# Substitutions in a nanobody against a bacterial carrier domain-containing protein

The target is a bacterial carrier domain-containing protein: MSADPTLVAGGNLGEVVRQIVADVLMVPVARVQPTTELVMELGAESIDFLDVVFRLEQALGKKIPLSRWGDFVKERLAGQDLASGITTDIVREFAEHEAAVP

The starting nanobody, numbered sequentially rather than by an antibody scheme, is: QVQLVESGGGLVQTGGSLRLSCAASGRTFHLYAMGWFRQAPGKEREFVSSISSSGGDTFYANSVKGRFTISRDNAKNTVYLQMNSLKAEDTAVYYCAAAFFPFLATDSASAYDYWGQGTQVTVSS

Predicted complex (target, then binder):
Amino acid sequence: MSADPTLVAGGNLGEVVRQIVADVLMVPVARVQPTTELVMELGAESIDFLDVVFRLEQALGKKIPLSRWGDFVKERLAGQDLASGITTDIVREFAEHEAAVP
Amino acid sequence: QVQLVESGGGLVQTGGSLRLSCAASGRTFHLYAMGWFRQAPGKEREFVSSISSSGGDTFYANSVKGRFTISRDNAKNTVYLQMNSLKAEDTAVYYCAAAFFPFLATDSASAYDYWGQGTQVTVSS
Repeated sequence: MSADPTLVAGGNLGEVVRQIVADVLMVPVARVQPTTELVMELGAESIDFLDVVFRLEQALGKKIPLSRWGDFVKERLAGQDLASGITTDIVREFAEHEAAVP
Repeated sequence: QVQLVESGGGLVQTGGSLRLSCAASGRTFHLYAMGWFRQAPGKEREFVSSISSSGGDTFYANSVKGRFTISRDNAKNTVYLQMNSLKAEDTAVYYCAAAFFPFLATDSASAYDYWGQGTQVTVSS
């Protein structure tokens, strides 16, 4: 990834997430928009999110406990069907959170 | 919301069998790992069994291994618990639970996101 602070401050990490999601789900990156529902619109299954987290580990150069992903999603989507509520932005928000912590 | 409704509970004698069913709402069932928990009066809710979203991996509490079998039918949005060789200590309210993240669908109730209202199983001697 670029060392440009403006790209790291959300823009670049957002594009990294879009590309990761596109690669994991085998769809064109143009189909991966911020509000795209990854399960309901792109057919993601829970195991695909393990692959997403693994690729985020590689992109960020750090270990990411899977429990942190689960907890993050549950907190952001409390009261909603988790499968239908996960959007590209939720993944981007998680990636930004993980980039900011040890 | 994912809604879960258990059925199939009842009164049965020691050594008998029951089959519990859990019907799930919506089109997302196939994406969830499913679990069965039980709670006897005055005790904490305890893990019984779980099954991965695909049905490929099953897990059992030691107290039920060899007697209980978990299964699922994703086309019918249903998970089952076949309970054989029932014992008095199996008496409890049985709860169905769903977890979206299968790597968290272990023997901990905190890993499960949605719960049914429960069905009573009573095993008499």

All structures and outcomes here are computed predictions, not laboratory measurements.

## Histidine 30 to arginine and leucine 31 to alanine

With these two CDR1 substitutions, predicted binding is much stronger, and the mutant becomes the current lead. The binder's Leu31 rested against target Ala83, whereas alanine only grazes target Val39, Met40 and Ala83. Neither residue at position 30 makes a lasting contact. Nearby, binder Arg27 gains a salt bridge to target Glu37, and binder Thr28 settles against target Met40 and Ser84. The smaller side chain may let the loop sit closer, though neither substitution is tested alone.

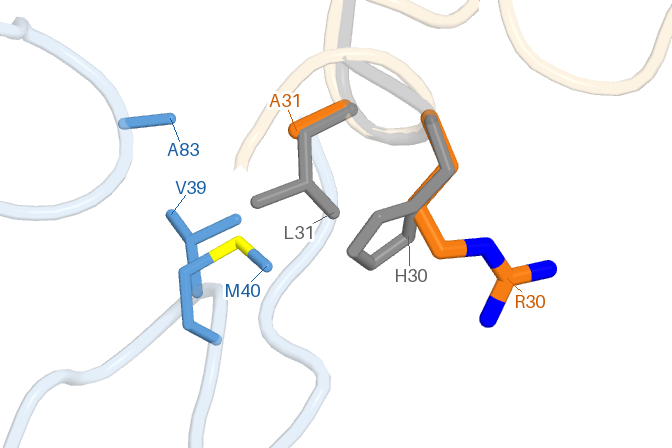
Leucine 31 to alanine and histidine 30 to arginine, with old side chains gray, new ones orange, and target Val39, Met40 and Ala83 blue. These views use one predicted model apiece and draw its polar contacts as dashes; only those that persist from model to model count as bonds in the text.

## Proline 102 to threonine and aspartate 107 to glycine

Predicted affinity rises with this CDR3 pair, and both are carried forward. Threonine, like proline, only brushes target Ser46, and position 107 remains out of steady contact. Binder Arg30 now hydrogen-bonds to the backbone of target Met40, while packing elsewhere is both gained and lost. A more flexible loop might permit these adjustments.

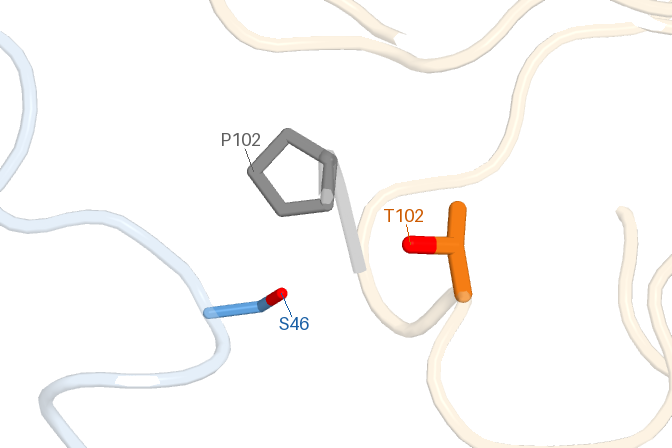
Proline 102 to threonine, beside target Ser46.

## Arginine 27 to asparagine and aspartate 113 to glutamate

This mutant is far inferior to the current lead by the score, and cannot be placed reliably on the target. Both original residues formed salt bridges, Arg27 in CDR1 with target Glu37 and Asp113 in CDR3 with target Lys74. Asparagine removes one charge and glutamate extends the other, so either could be responsible.

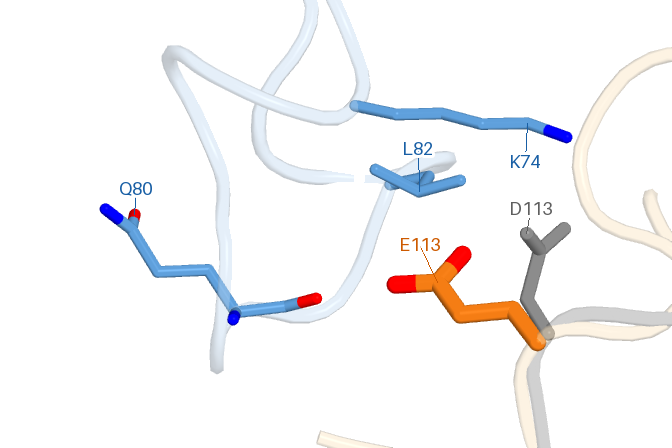
Aspartate 113 to glutamate, with target Lys74, Gln80 and Leu82.

## Alanine 31 to leucine, serine 54 to aspartate and threonine 106 to alanine

Predicted affinity falls sharply with these three substitutions. The restored leucine again meets target Ala83, but CDR1 loses its salt bridge to target Glu37 and its packing and hydrogen bond at target Met40. Positions 54 in CDR2 and 106 in CDR3 engage nothing consistently, before or after, which suggests that bulk at 31 displaces CDR1.

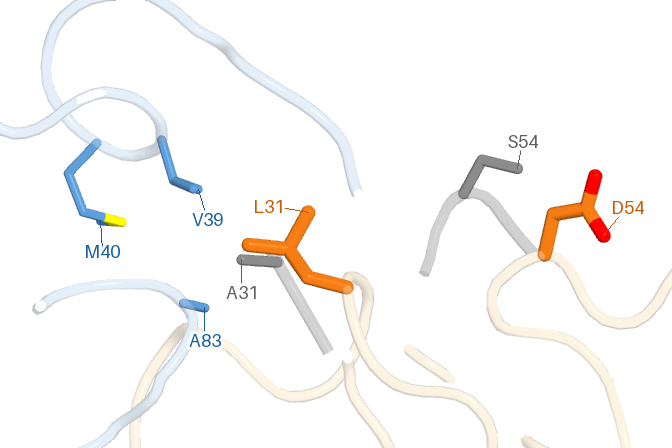
Alanine 31 to leucine and serine 54 to aspartate, with target Val39, Met40 and Ala83.

## Aspartate 57 to serine, alanine 105 to serine and threonine 106 to leucine

Here predicted binding is stronger, and the mutant takes over as the current lead. Position 57 in CDR2 and the two CDR3 positions lack stable target contacts in either design, so direct interactions do not explain the gain. The effect may be indirect, since binder Thr102 now hydrogen-bonds to target Ser46 through both backbone and side chain.

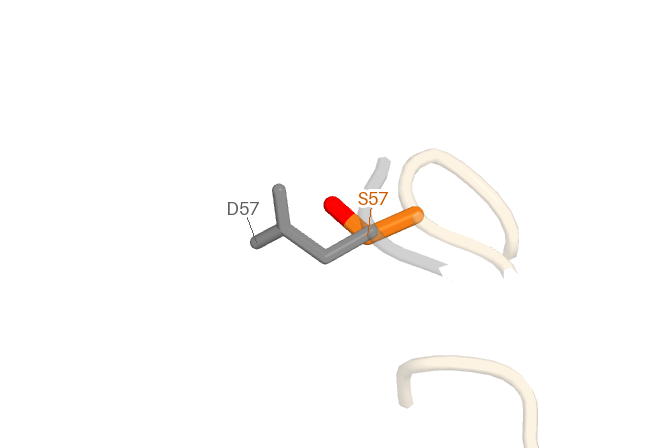
Aspartate 57 to serine, with no target residue near enough to draw.

## Tyrosine 32 to aspartate, threonine 102 to lysine and leucine 104 to arginine

Predicted binding is much weaker, and no dependable complex emerges. In the current lead, Tyr32 of CDR1 hydrogen-bonds to target Asp81 and the backbone of target Leu82 and Ala83. Aspartate is shorter and would probably repel Asp81. In CDR3, lysine removes the hydroxyl that bonded to target Ser46, and arginine brings a like charge near target Lys74.

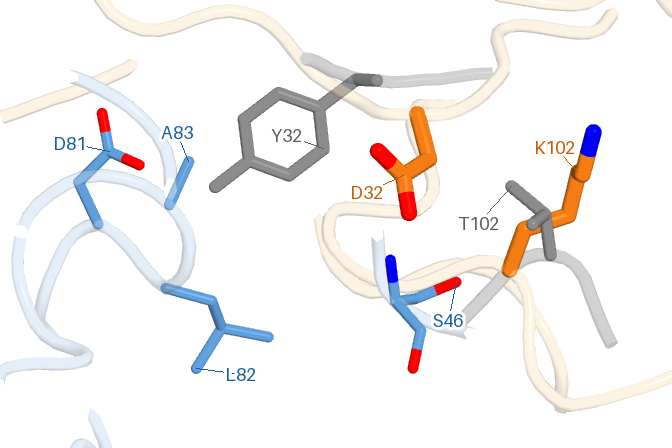
Tyrosine 32 to aspartate and threonine 102 to lysine, with target Ser46, Asp81, Leu82 and Ala83.

## Tyrosine 32 to methionine and leucine 104 to tryptophan

This pair makes predicted affinity fall steeply and leaves the binding geometry uncertain. Methionine might still lie against target Ala83, but it cannot reproduce the tyrosine's hydrogen bonds. Binder Leu104 only skimmed target Lys74, although a bulky tryptophan there could add to the loss.

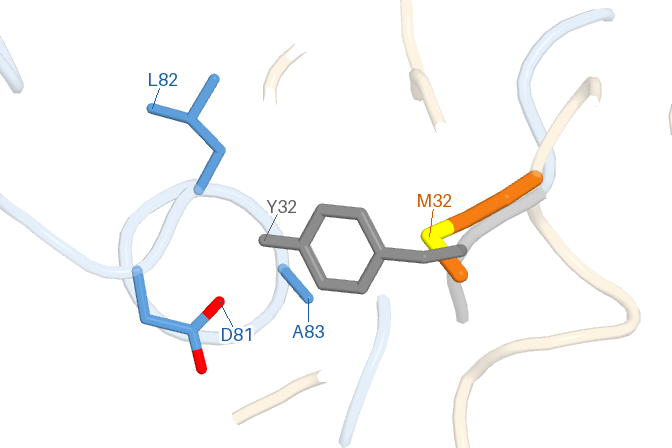
Tyrosine 32 to methionine, with target Asp81, Leu82 and Ala83.

## Threonine 28 to proline and phenylalanine 100 to glutamine

By the score this mutant is far inferior, and its placement is unreliable. Phe100 in CDR3 sat among target Val39, Leu82, Ala83 and Ile86, a hydrophobic patch that probably suits glutamine poorly. Proline removes the hydroxyl through which binder Thr28 bonded to target Asp81, and may also distort CDR1.

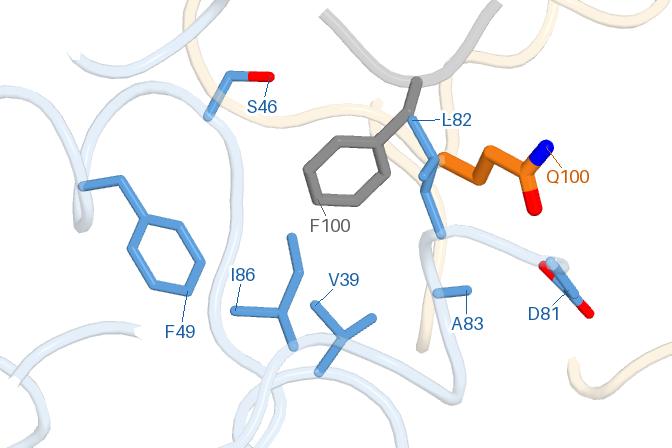
Phenylalanine 100 to glutamine, with target Val39, Phe49, Leu82 and Ile86.

## Threonine 28 to aspartate and arginine 30 to leucine

These CDR1 substitutions give much weaker predicted binding, with no trustworthy arrangement of the chains. Aspartate would set a negative charge beside target Asp81, formerly the threonine's hydrogen-bond partner. Leucine cannot replace the arginine's bond to the backbone of target Met40.

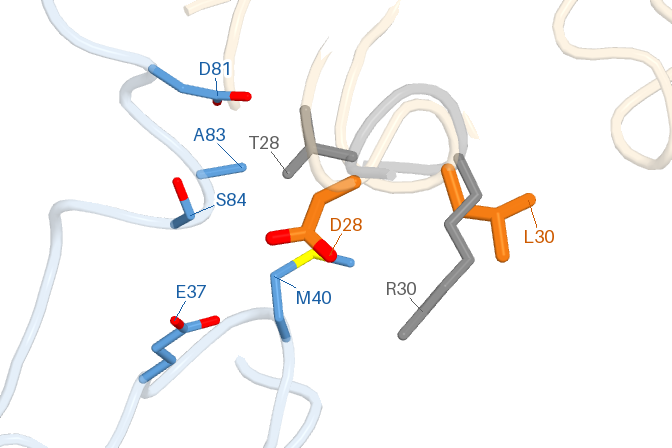
Threonine 28 to aspartate and arginine 30 to leucine, with target Glu37, Met40 and Asp81.

## Arginine 30 to tyrosine and phenylalanine 103 to tyrosine

Predicted affinity is essentially unchanged, so the current lead stays. Binder Tyr30 leans on target Met40 in place of the arginine's hydrogen bond, suggesting that this bond is replaceable. In CDR3, Tyr103 covers target Ser46 and Leu50 as phenylalanine did, and the added hydroxyl appears to be tolerated.

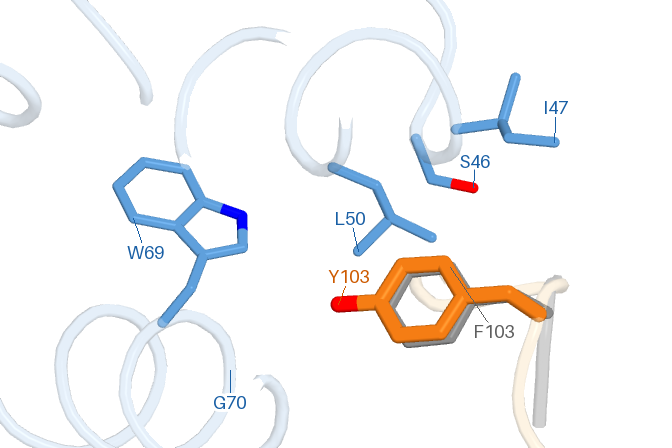
Phenylalanine 103 to tyrosine, with target Ser46, Leu50 and Trp69.

## Tyrosine 32 to glutamine, serine 110 to glutamine and tyrosine 114 to proline

The triple mutant is far inferior by the score and yields no convincing complex. Glutamine at 32 can form hydrogen bonds, but probably lacks the reach and rigidity to serve target residues 81 to 83. In CDR3, proline may disrupt the bonds from Tyr114 to the backbone of target Gln80 and Leu82, while Ser110 had only a glancing contact with target Lys74.

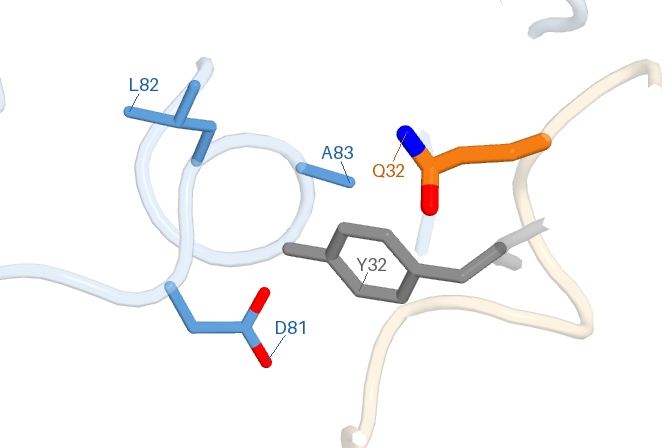
Tyrosine 32 to glutamine, with target Asp81, Leu82 and Ala83.

## Threonine 28 to arginine and phenylalanine 100 to leucine

Predicted affinity falls greatly, and the new contacts cannot be read with confidence. Arginine could complement target Asp81, but may be too large for the threonine's niche beside target Met40, Ala83 and Ser84. Leucine keeps position 100 hydrophobic, yet would cover less of the patch than the ring did.

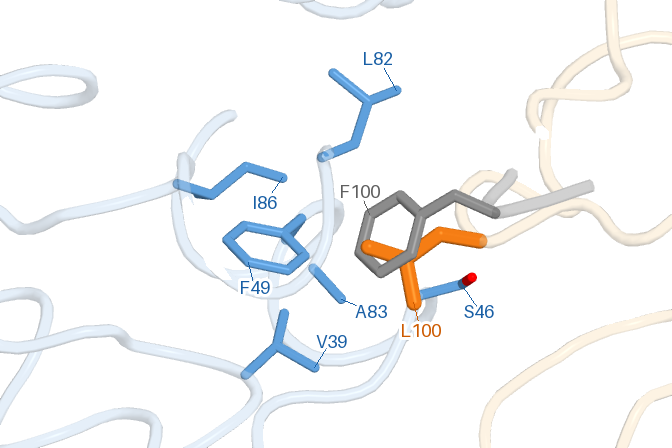
Phenylalanine 100 to leucine, with target Val39, Phe49, Leu82 and Ile86.

## Alanine 31 to serine and leucine 104 to aspartate

With this pair, predicted binding is weaker. Serine keeps the alanine's light contacts with target Val39, Met40 and Ala83. Aspartate forms no salt bridge with target Lys74, which the leucine had grazed. Hydrogen bonds from binder Arg30 to target Met40 and from the binder's Thr102 side chain to target Ser46 disappear, perhaps through small shifts in both loops.

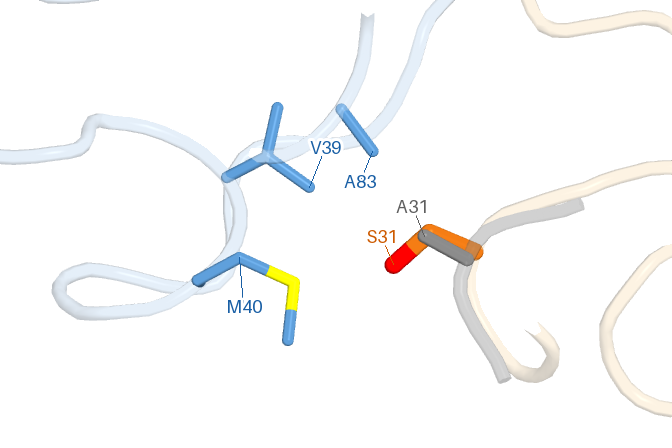
Alanine 31 to serine, with target Val39, Met40 and Ala83.

## Threonine 28 to valine and phenylalanine 100 to tryptophan

This mutant's predicted binding is much weaker. Tryptophan retains the phenylalanine's contacts and also reaches target Phe49. Valine resembles threonine in shape but, lacking a hydroxyl, loses the bond to target Asp81. Binder Arg30 and Thr102 give up hydrogen bonds too. The missing hydroxyl, crowding by the larger ring, or both could explain the result.

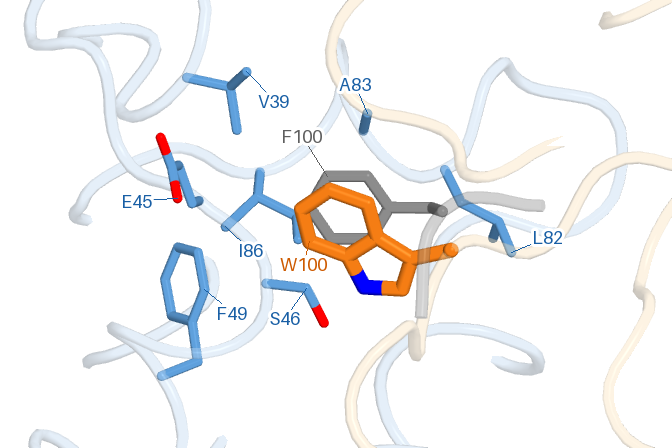
Phenylalanine 100 to tryptophan, with target Val39, Ser46, Phe49 and Leu82.

## Threonine 28 to leucine and threonine 102 to arginine

Replacing both threonines makes predicted affinity fall sharply, and no reliable binding mode is found. Their hydroxyls bonded to target Asp81 and Ser46, respectively. The replacements lack that group and are larger, so they plausibly crowd sites suited to compact polar residues.

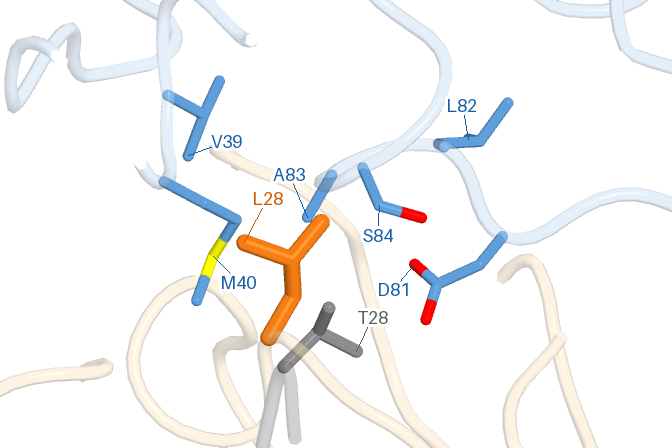
Threonine 28 to leucine, with target Met40, Asp81, Ala83 and Ser84.

## Arginine 30 to tyrosine and alanine 31 to leucine

This combination is far inferior by the score, with its position on the target unresolved. Tyrosine removes the arginine's bond to target Met40, but was tolerated earlier in another pairing. Suspicion therefore falls on leucine, which may again hold CDR1 away from the surface around target Met40.

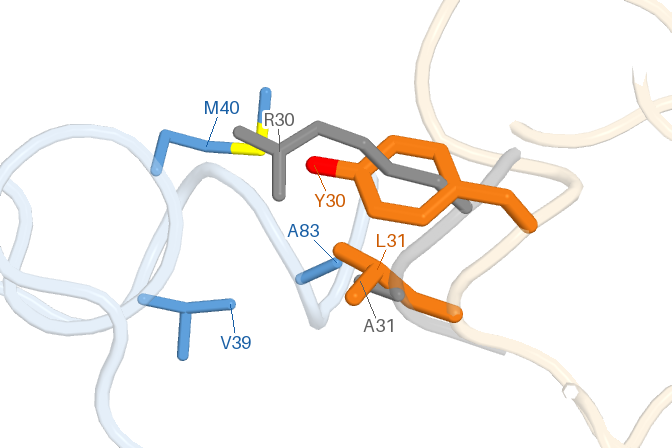
Alanine 31 to leucine and arginine 30 to tyrosine, with target Val39, Met40 and Ala83.

## Phenylalanine 100 to histidine and tyrosine 114 to arginine

Predicted binding is far weaker after these CDR3 substitutions, and the modelled complex is doubtful. Histidine keeps a ring, but a smaller, more polar one that probably matches target Val39, Leu82 and Ile86 less well. Arginine may not reproduce the tyrosine's bonds to the backbone of target Gln80 and Leu82.

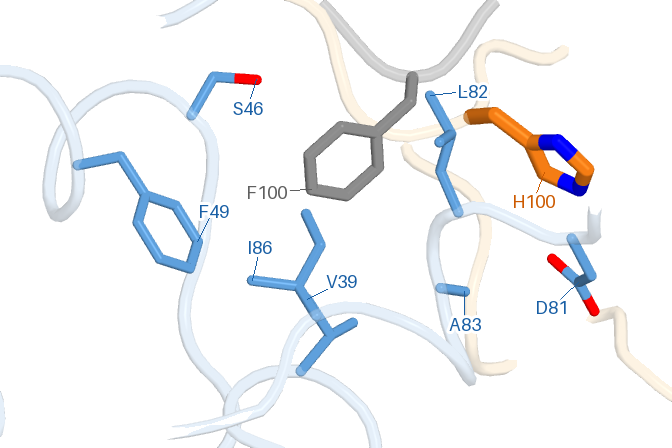
Phenylalanine 100 to histidine, with target Val39, Phe49, Leu82 and Ile86.

## The final design and what the predictions favor

The best design combines histidine 30 to arginine, leucine 31 to alanine, aspartate 57 to serine, proline 102 to threonine, alanine 105 to serine, threonine 106 to leucine and aspartate 107 to glycine. Its interface is confidently modelled, and its predicted binding is much stronger than the starting nanobody's.

Its sequence is: QVQLVESGGGLVQTGGSLRLSCAASGRTFRAYAMGWFRQAPGKEREFVSSISSSGGSTFYANSVKGRFTISRDNAKNTVYLQMNSLKAEDTAVYYCAAAFFTFLSLGSASAYDYWGQGTQVTVSS

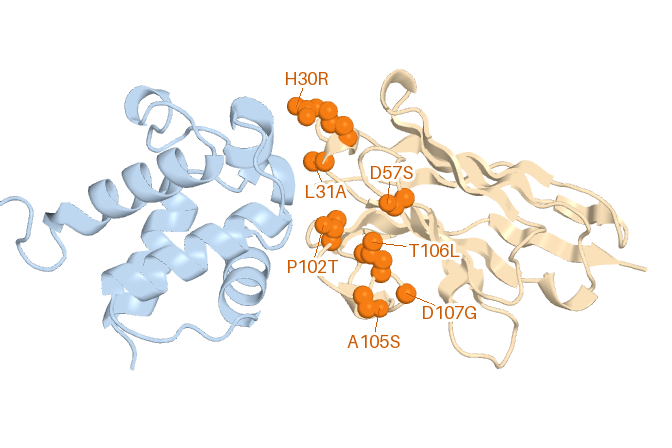
The final complex, with the target pale blue, the binder pale orange, and side chains that differ from the start as orange spheres.

The predictions favor a binder that holds the target's Gln80 to Ala83 loop through hydrogen bonds from Thr28, Tyr32 and Tyr114, and fills the adjoining hydrophobic patch with Phe100. The binder's aromatic Phe101 and Phe103 cover helical surfaces at target Val73 and Leu50, while its Thr102 bonds to target Ser46. Binder Arg27 and Asp113 supply charges opposite to target Glu37 and Lys74.

A small residue is favored at binder position 31, and tyrosines are tolerated together at 30 and 103. Substitutions to avoid are those that add bulk at 31, remove the hydroxyls at 28, 32, 102 or 114, alter the size or polarity of Phe100, or disturb the salt bridges. Because every mutant combines substitutions, these preferences for individual positions remain inferences.